Binder design notes: a two-helix minibinder against the Schistosoma haematobium protein-tyrosine-phosphatase

The target is a protein-tyrosine-phosphatase from the blood fluke Schistosoma haematobium, an enzyme of the family that removes phosphate from tyrosine residues; the sequence used here may be one domain of it. All structures and outcomes on this page are computed: each edit is judged on a modelled complex and how favorable its interface looks, and nothing has been measured.

Target sequence: MDEIIPGLWLGPMPFAENISVLKRNGIMSILTLDILPLDCNVFKGFNMKFLYLRDEPSQDLLEILEDALSFIDESIKNNSNILVHCAMGVSRSASVVIAYLMRRNHLSYEEAYNIVSTKRSIL

The site on the target mixes greasy and charged surface. Leu61, Leu62, Leu65 and Leu69 line one side, and Ala94, Ile98, Ala99, Met102, Tyr109 and Tyr113 line another. Around them sit charged residues: Arg54, Asp55, Glu56, Glu66, Arg92, Arg103 and Glu110.

The binder is a minibinder of 64 residues. Its first helix runs along the target's leucines, its second lies near Tyr109 and Ser91, and the loop between them reaches Arg103. Each mutant below is compared with the template, meaning the best design so far.

Starting binder: NEPSEAELRAMHAAFREALKLLMEKYGGDFPEGDQKMLLAHLDKFFEAYLVRLRPIRAARRAAQ

Predicted structure:
């Protein structure tokens, strides 16, 4: 997993053995963009948000994406470092992070993409 | 339980449309050219994912 900007991390699905690494990096929030949530008993104590991506109409997914961007912003503002991940392809989690950077930091697509691709190979 | 390619394309189309609607709704933060680039990025990576997925699934079927 890689820190894209201070407090915002992008990475693969975490496992139980990753909990100590998450905590050492100050990560207390996890955003999951997947068809399955993380096990809440394994990740007890984290502020978790699960965005279910299967069989959802686009208008409902719009509200989910709005909630995702708000969750990222609130986590960073509260000094709760956040991991954003998805298990099925990296493009959805990366596209949400790029959209967040464009909106929050007033970046062009190219500027936001360069920040993400410098820290993590998306291809 | 594993999604078919048709289902993966439907999920991608729905997510793509939702991302497009988000950027249109907040258009002051997402100039039209930048919106097109982000959507093209999403489409490119989805197709790359399918290209990688097909031989994996074919190998599984051949091993059965």
């Amino acid at each position: 997993m890689d820190e894209i900007i201070p407090g915002l991390w992008l990475g693969p699905m975490p496992f139980a053995e990753n909990i100590s690494v998450l905590k050492r990096n100050g990560i207390m929030s996890i955003l999951t963009l997947d068809i399955l949530p993380l096990d809440c008993n394994v990740f007890k104590g984290f502020n978790m948000k699960f965005l279910y991506l299967r069989d959802e109409p686009s208008q409902d997914l719009l509200e989910i994406l709005e909630d995702a961007l708000s969750f990222i912003d609130e986590s960073i503002k509260n000094n709760s470092n956040i991991l954003v991940h998805c298990a099925m392809g990296v493009s959805r989690s990366a596209s949400v992070v790029i959209a967040y950077l464009m909106r929050r930091n007033h970046l062009s697509y190219e500027e936001a993409y360069n920040i993400v691709s410098t820290k993590r190979s998306i291809l | 339980n594993e999604p078919s390619e048709a289902e993966l394309r439907a999920m991608h189309a729905a997510f793509r449309e939702a991302l497009k609607l988000l950027m249109e709704k907040y258009g002051g933060d997402f100039p039209e050219g930048d919106q097109k680039m982000l959507l093209a990025h999403l489409d490119k990576f989805f197709e790359a994912y399918l290209v990688r997925l097909r031989p994996i699934r074919a190998a599984r079927r051949a091993a059965q």

The first mutant carries Ala14Gly, in the first helix. Against the target, Ala14Gly is predicted to make for an essentially unchanged binder, so the template stays as it is. Ala14 makes only slight contact with the target's Glu56, Ser58 and Leu61, and Gly14 keeps just a light touch on Leu61. A methyl group with so little to hold is probably cheap to lose.

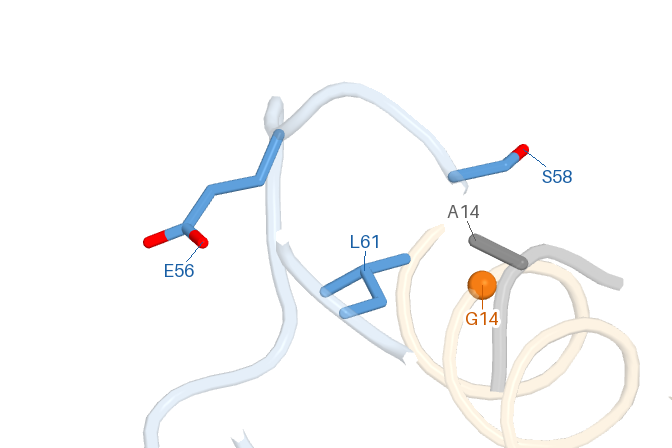
Ala14Gly in close-up, with the old side chain in gray, the new one in orange and the target's Glu56, Ser58 and Leu61 in blue. Here and below, any dashes link polar atoms that lie close in one sampled model; the discussion ignores those that don't recur across predictions.

The next mutant has Leu38Trp, in the second helix. With Leu38Trp, the binder is expected to bind less tightly, and the template is kept. Leu38 nestles against the target's Ser95, Ile98 and Tyr109; Trp38 keeps only Tyr109. The likely reason is size: the bulky indole does not settle where the smaller leucine does. The model also loses the salt bridge between the binder's Glu7 and the target's Arg54.

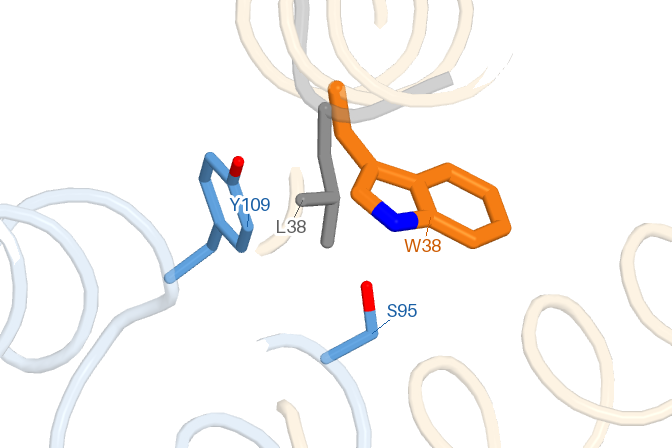
Leu38Trp near the target's Ser95 and Tyr109, with the old binder laid onto the new pose.

Met37Tyr comes next, also in the second helix. Regarding the target, the Met37Tyr mutant is predicted to be a worse binder than the template, which stays. Met37 and Tyr37 both rest on the target's Tyr109, and no other contact changes, so the contacts do not explain the drop.

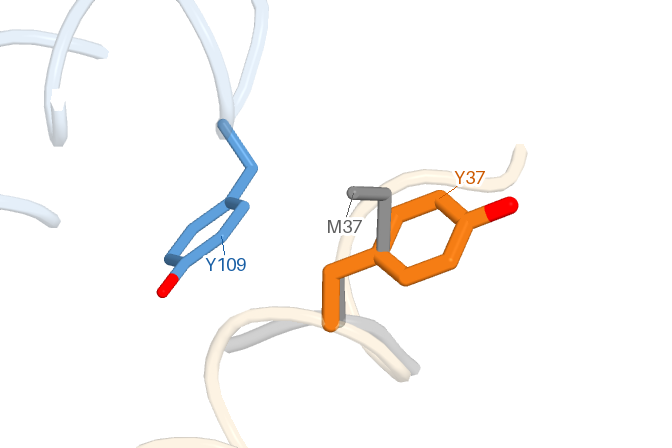
Met37Tyr beside the target's Tyr109.

Phe15Tyr adds a hydroxyl to an aromatic ring in the first helix. Against the target, Phe15Tyr is predicted to make for a binder about as good as before, and the template does not change. Both rings pack on the target's Leu65 and Arg92. Tyr15 also hydrogen-bonds through its side chain to the backbone of Arg92 and to Ser95. Those bonds may do little more than repay the cost of taking a polar hydroxyl out of water.

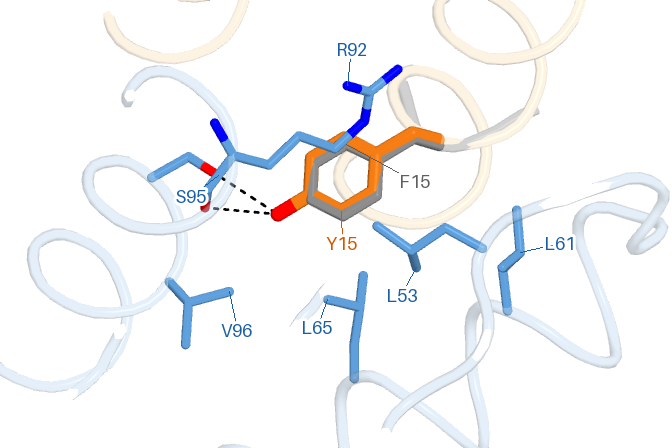
Phe15Tyr among the target's Leu53, Leu61, Leu65, Arg92, Ser95 and Val96.

The following mutant combines Ala14Arg in the first helix with Met37Lys in the second. With Ala14Arg and Met37Lys, the binder is expected to bind more tightly, and this pair becomes the new template. In place of Ala14's faint contacts, the side chain of Arg14 hydrogen-bonds to the backbone of the target's Glu56, while Arg14's own backbone bonds to Ser58. Lys37 still packs on the target's Tyr109 and adds a salt bridge with Glu110. Opposite charges meeting at Glu110 plausibly help, but the two edits arrive together and the gain cannot be divided between them.

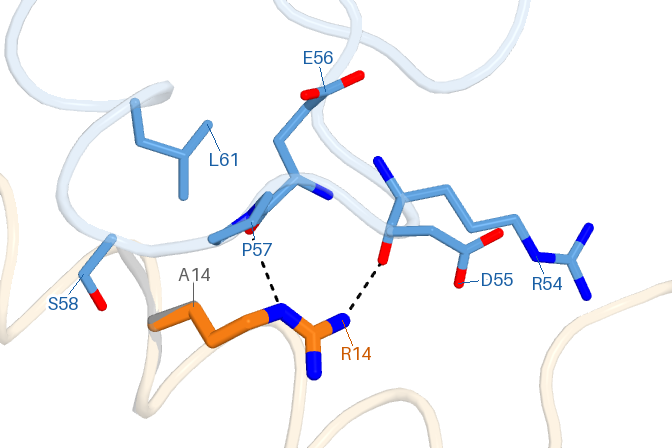
Ala14Arg near the target's Arg54, Asp55, Glu56, Pro57, Ser58 and Leu61.

On the new template, one mutant pairs Asp34Arg with Leu42Phe, both in the second helix. Regarding the target, the Asp34Arg and Leu42Phe mutant is predicted to be a far worse binder than the template, so neither edit is kept. Asp34 packs on the target's Met102, Ser108 and Tyr109 and hydrogen-bonds through its side chain to the backbone of Tyr109; Leu42 packs on Ser91. The model cannot place the mutant reliably, so its new contacts are unknown. Reversing the charge at position 34 may contribute, but the pair leaves that open.

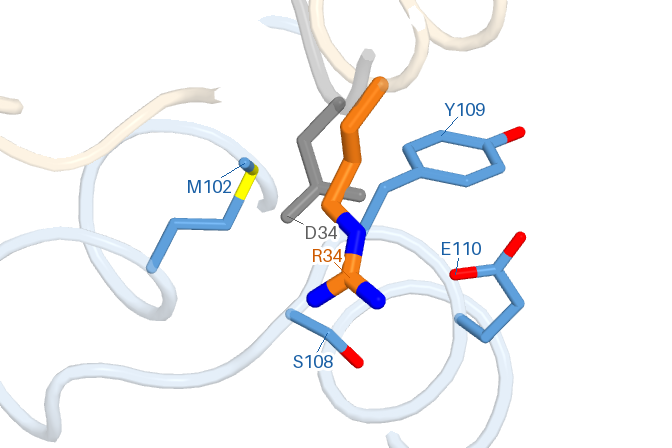
Asp34Arg near the target's Met102, Ser108, Tyr109 and Glu110, with the mutant laid onto the earlier design's pose.

Leu42Trp and Phe45Tyr are tried together, one helical turn apart. Against the target, Leu42Trp with Phe45Tyr is predicted to make for a far worse binder, and the template stands. On paper the contacts look richer: Trp42 packs on the target's Arg92 as well as Ser91, and Tyr45 keeps Ser91 and Leu123 while its side chain bonds to the backbone of Leu123. The listed contacts therefore do not account for the loss, and the pair does not show which edit causes it.

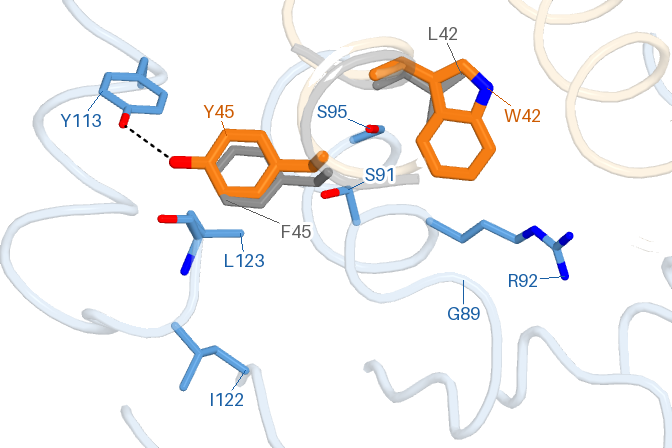
Phe45Tyr and Leu42Trp among the target's Gly89, Ser91, Arg92, Ser95, Tyr113, Ile122 and Leu123.

Another double mutant joins Asp29Leu, in the loop between the helices, with Lys37Gln. With Asp29Leu and Lys37Gln, the binder is expected to bind much less tightly, and the template is unchanged. Asp29 lies against the target's Arg103; Leu29 still packs there and also reaches His106, but has no charge to offer the arginine. Gln37 keeps Tyr109 and loses the salt bridge with Glu110. Lost charge pairing is a reasonable explanation, though the share of each edit is unknown.

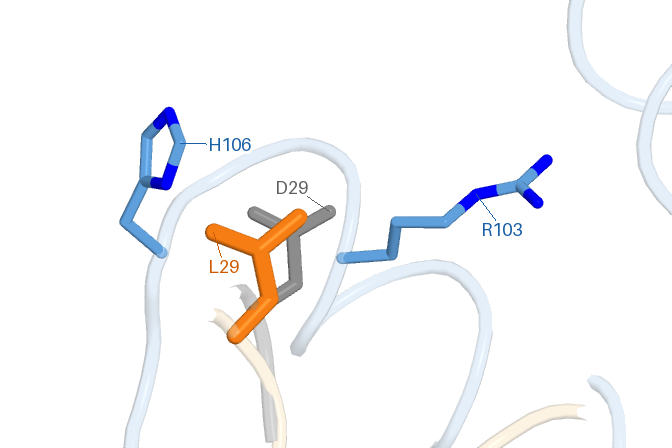
Asp29Leu beside the target's Arg103 and His106.

Leu21Ser in the first helix is then combined with Leu38Arg in the second. Regarding the target, the Leu21Ser and Leu38Arg mutant is predicted to be a far worse binder than the template, which stays. Leu21 packs on the target's Leu62, and Leu38 on Ser95, Ile98 and Tyr109. The mutant has no reliable modelled position. Both edits put polar groups where leucines meet largely greasy surface, which probably hurts, but the two effects cannot be separated.

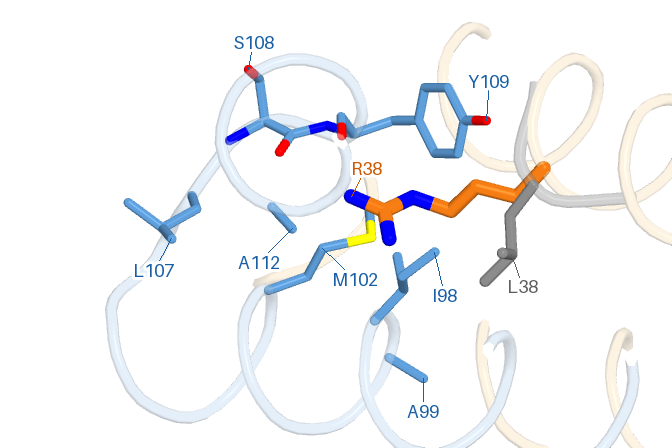
Leu38Arg near the target's Ile98, Ala99, Met102, Leu107, Ser108, Tyr109 and Ala112, with the mutant laid onto the earlier design's pose.

Leu21Arg is tested alone. Against the target, Leu21Arg is predicted to make for a binder on a par with the template, which is not replaced. Leu21 and Arg21 both pack on the target's Leu62; the long carbon chain of arginine can presumably stand in for leucine here. Elsewhere, the binder's Arg14 now forms a salt bridge with Asp55 and packs on Leu61, without a predicted net gain.

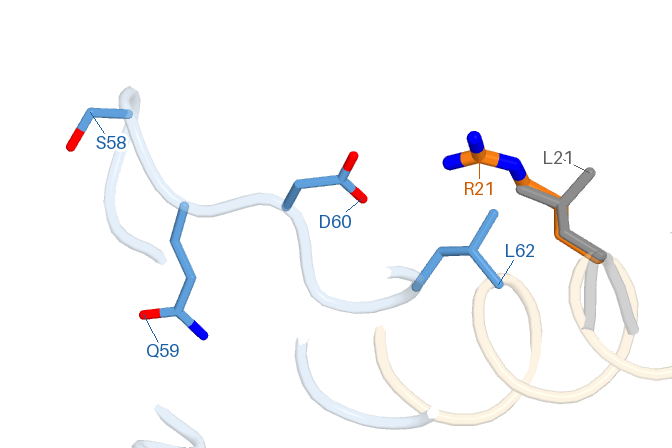
Leu21Arg near the target's Ser58, Gln59, Asp60 and Leu62.

Phe15Ile and His41Ile put a branched aliphatic side chain on each helix. With Phe15Ile and His41Ile, the binder is expected to bind far less tightly, and both are dropped. Phe15 packs on the target's Leu53, Leu65 and Arg92, while His41 hydrogen-bonds to Tyr109 and packs on Tyr109 and Tyr113. The model gives no trustworthy placement for the mutant. Isoleucine can supply neither Phe15's ring nor His41's hydrogen bond, but which loss matters more is not clear from the pair.

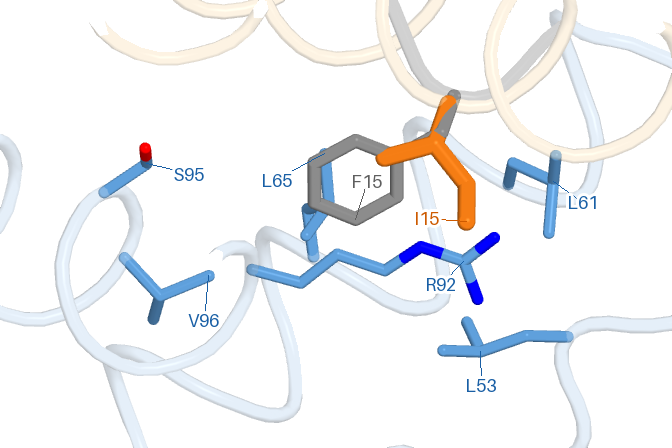
Phe15Ile among the target's Leu53, Leu61, Leu65, Arg92, Ser95 and Val96.

His41Phe changes the same second-helix position by itself. Regarding the target, the His41Phe mutant is predicted to be a better binder than the template, and it becomes the new one. The hydrogen bond from His41 to Tyr109 is gone, but Phe41 packs on the target's Ser91, Ala94, Ser95, Ile98, Tyr109, Tyr113 and Leu123, where His41 packs only on the two tyrosines. A fully greasy ring likely suits this mostly greasy surface better than a polar one.

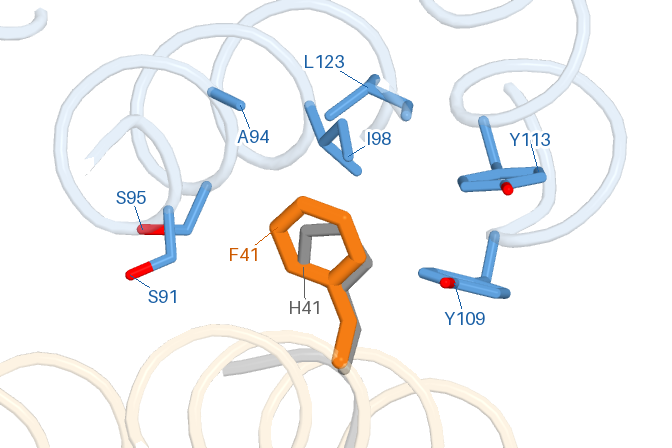
His41Phe among the target's Ser91, Ala94, Ser95, Ile98, Tyr109, Tyr113 and Leu123.

Met11Leu and Arg14Phe, neighbors on the first helix, are changed together. Against the target, Met11Leu with Arg14Phe is predicted to make for a worse binder, so the template holds. Met11 packs on the target's Leu53, Arg54 and Met88; Leu11 makes only glancing contacts. Arg14 now has a salt bridge with Asp55 and a side-chain hydrogen bond to the backbone of Arg54. Phe14 packs on Leu53, Arg54 and Asp55 but can form neither polar link, a probable part of the cost. The pair does not separate the two edits.

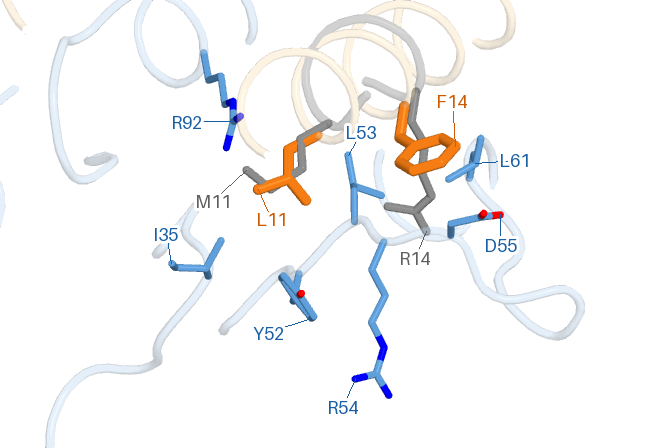
Arg14Phe and Met11Leu near the target's Ile35, Tyr52, Leu53, Arg54, Asp55, Leu61 and Arg92.

Phe15Leu and Leu19Ala both trim side chains on the first helix. With Phe15Leu and Leu19Ala, the binder is expected to bind far less tightly, and the template is retained. Phe15 packs on the target's Leu33, Leu65, Arg92 and Val96, and Leu19 also packs on Leu65. The mutant's position is too uncertain to read contacts from. Less greasy bulk around Leu65 is a likely cause, with the split between the edits unknown.

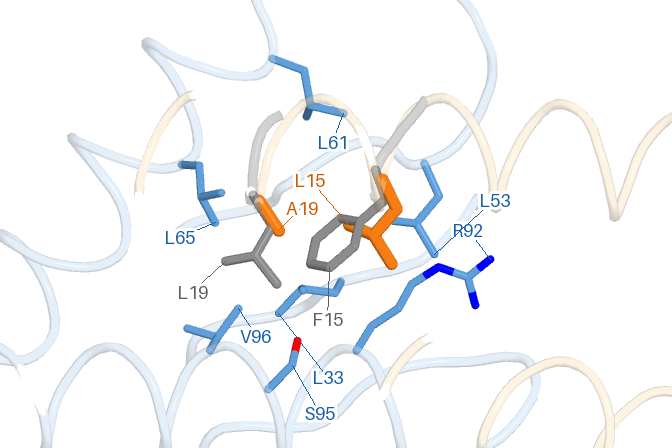
Phe15Leu and Leu19Ala near the target's Leu33, Leu53, Leu61, Leu65, Arg92, Ser95 and Val96, with the mutant laid onto the earlier design's pose.

Phe15Thr tests position 15 on its own. Regarding the target, the Phe15Thr mutant is predicted to be a far worse binder than the template, which remains. Here the loss belongs to one edit. Threonine is much smaller than phenylalanine and has no ring to fill the space between the target's Leu33, Leu65, Arg92 and Val96, which probably explains it, although the mutant again lacks a dependable pose.

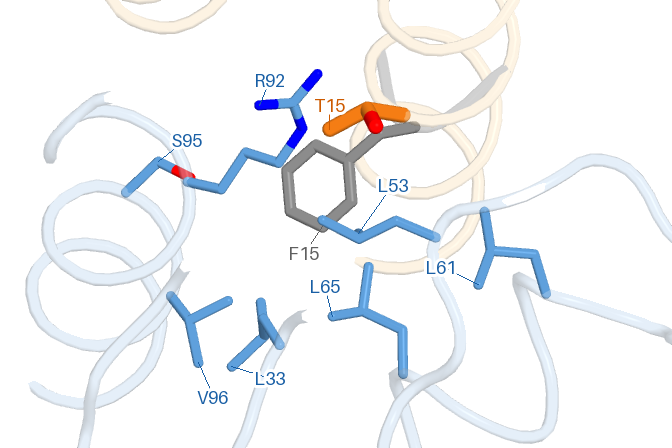
Phe15Thr near the target's Leu33, Leu53, Leu61, Leu65, Arg92, Ser95 and Val96, with the mutant laid onto the earlier design's pose.

Leu42Trp returns, this time without a partner. Against the target, Leu42Trp is predicted to make for a far worse binder, and the template keeps its leucine. Leu42 packs on the target's Ser91 and Arg92; Trp42 cannot be placed with confidence. Tryptophan may simply be too large for this spot, though the contacts cannot confirm it.

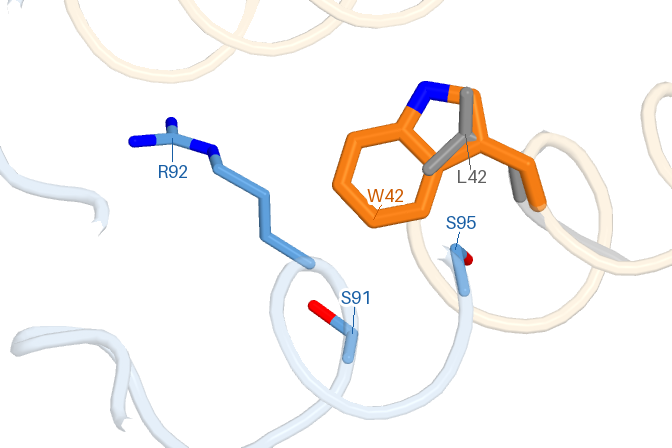
Leu42Trp near the target's Ser91, Arg92 and Ser95.

Leu21Met is paired with Phe41Glu. With Leu21Met and Phe41Glu, the binder is expected to bind less tightly, so both are left out. Met21 gains the target's Ser58 and Gln59 while keeping Leu62. Glu41 retains only Tyr113 of the seven residues Phe41 packs on. A negative charge is a poor match for that mostly greasy surface, which makes Phe41Glu the likelier culprit, but the pair does not prove it.

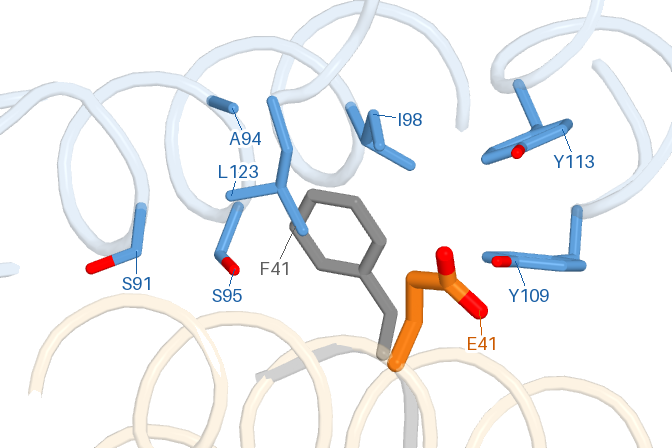
Phe41Glu near the target's Ser91, Ala94, Ser95, Ile98, Tyr109, Tyr113 and Leu123.

Arg14Tyr swaps the charged side chain of the first helix for an aromatic one. Regarding the target, the Arg14Tyr mutant is predicted to be a worse binder than the template, which stays. Tyr14 still packs on the target's Asp55 and Leu61, but the salt bridge with Asp55 and the hydrogen bond to the backbone of Arg54 are gone. Losing the positive charge beside an aspartate is the probable reason.

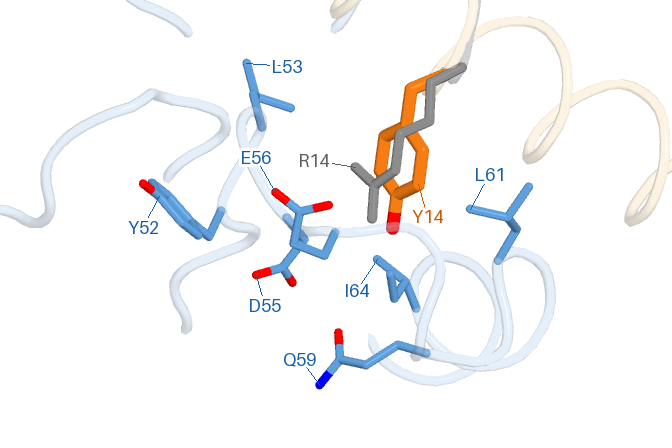
Arg14Tyr near the target's Tyr52, Leu53, Asp55, Glu56, Gln59, Leu61 and Ile64.

The best design overall is the template carrying Ala14Arg, Met37Lys and His41Phe. It is predicted to bind far better than the starting binder, and its modelled interface is a confident one.

Final binder: NEPSEAELRAMHARFREALKLLMEKYGGDFPEGDQKKLLAFLDKFFEAYLVRLRPIRAARRAAQ

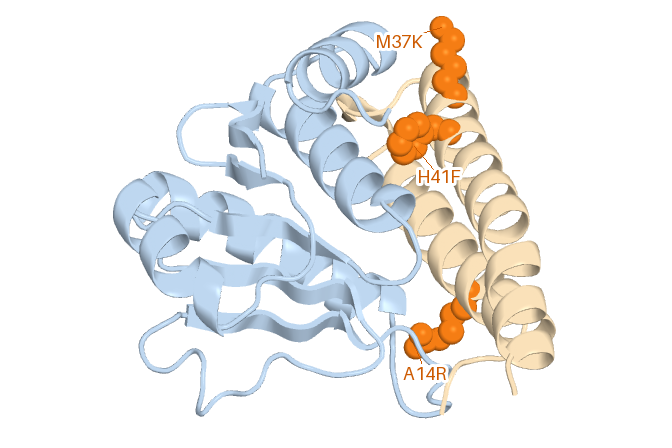
The whole final complex, with the target in pale blue, the binder in pale orange and the side chains that differ from the start as orange spheres.

What this target wants from a binder, as far as the predictions go, is greasy side chains of the right size at the center and matched charges around them. Position 41 favors phenylalanine, which covers the target's surface from Ser91 to Tyr113; histidine is predicted to be weaker, and glutamate and isoleucine fare badly, though each was tried only alongside another edit. Position 15 favors a large aromatic ring against Leu65 and Arg92. Phenylalanine and tyrosine come out level, threonine alone is very costly, and the pairs containing isoleucine or leucine do poorly too.

Positions 38 and 42 favor leucine. Tryptophan is predicted to hurt at either one, so extra bulk there is best avoided. Position 21 is more forgiving: leucine and arginine look equivalent against Leu62, while serine and methionine were seen only in losing pairs.

Around the edge, the predictions favor charges opposite to the target's. Arginine at position 14 suits Asp55, and tyrosine there is worse. Lysine at position 37 can pair with Glu110, though its benefit was never separated from that of Arg14. Keeping Asp29 near Arg103 and Asp34 near Tyr109 also looks prudent, but both were changed only in pairs. The binder's Glu7 facing Arg54 and Lys25 facing Glu66 fit the same pattern, although neither was edited. Finally, a longer list of contacts is no guarantee: Leu42Trp with Phe45Tyr gains contacts and is still predicted to bind much worse.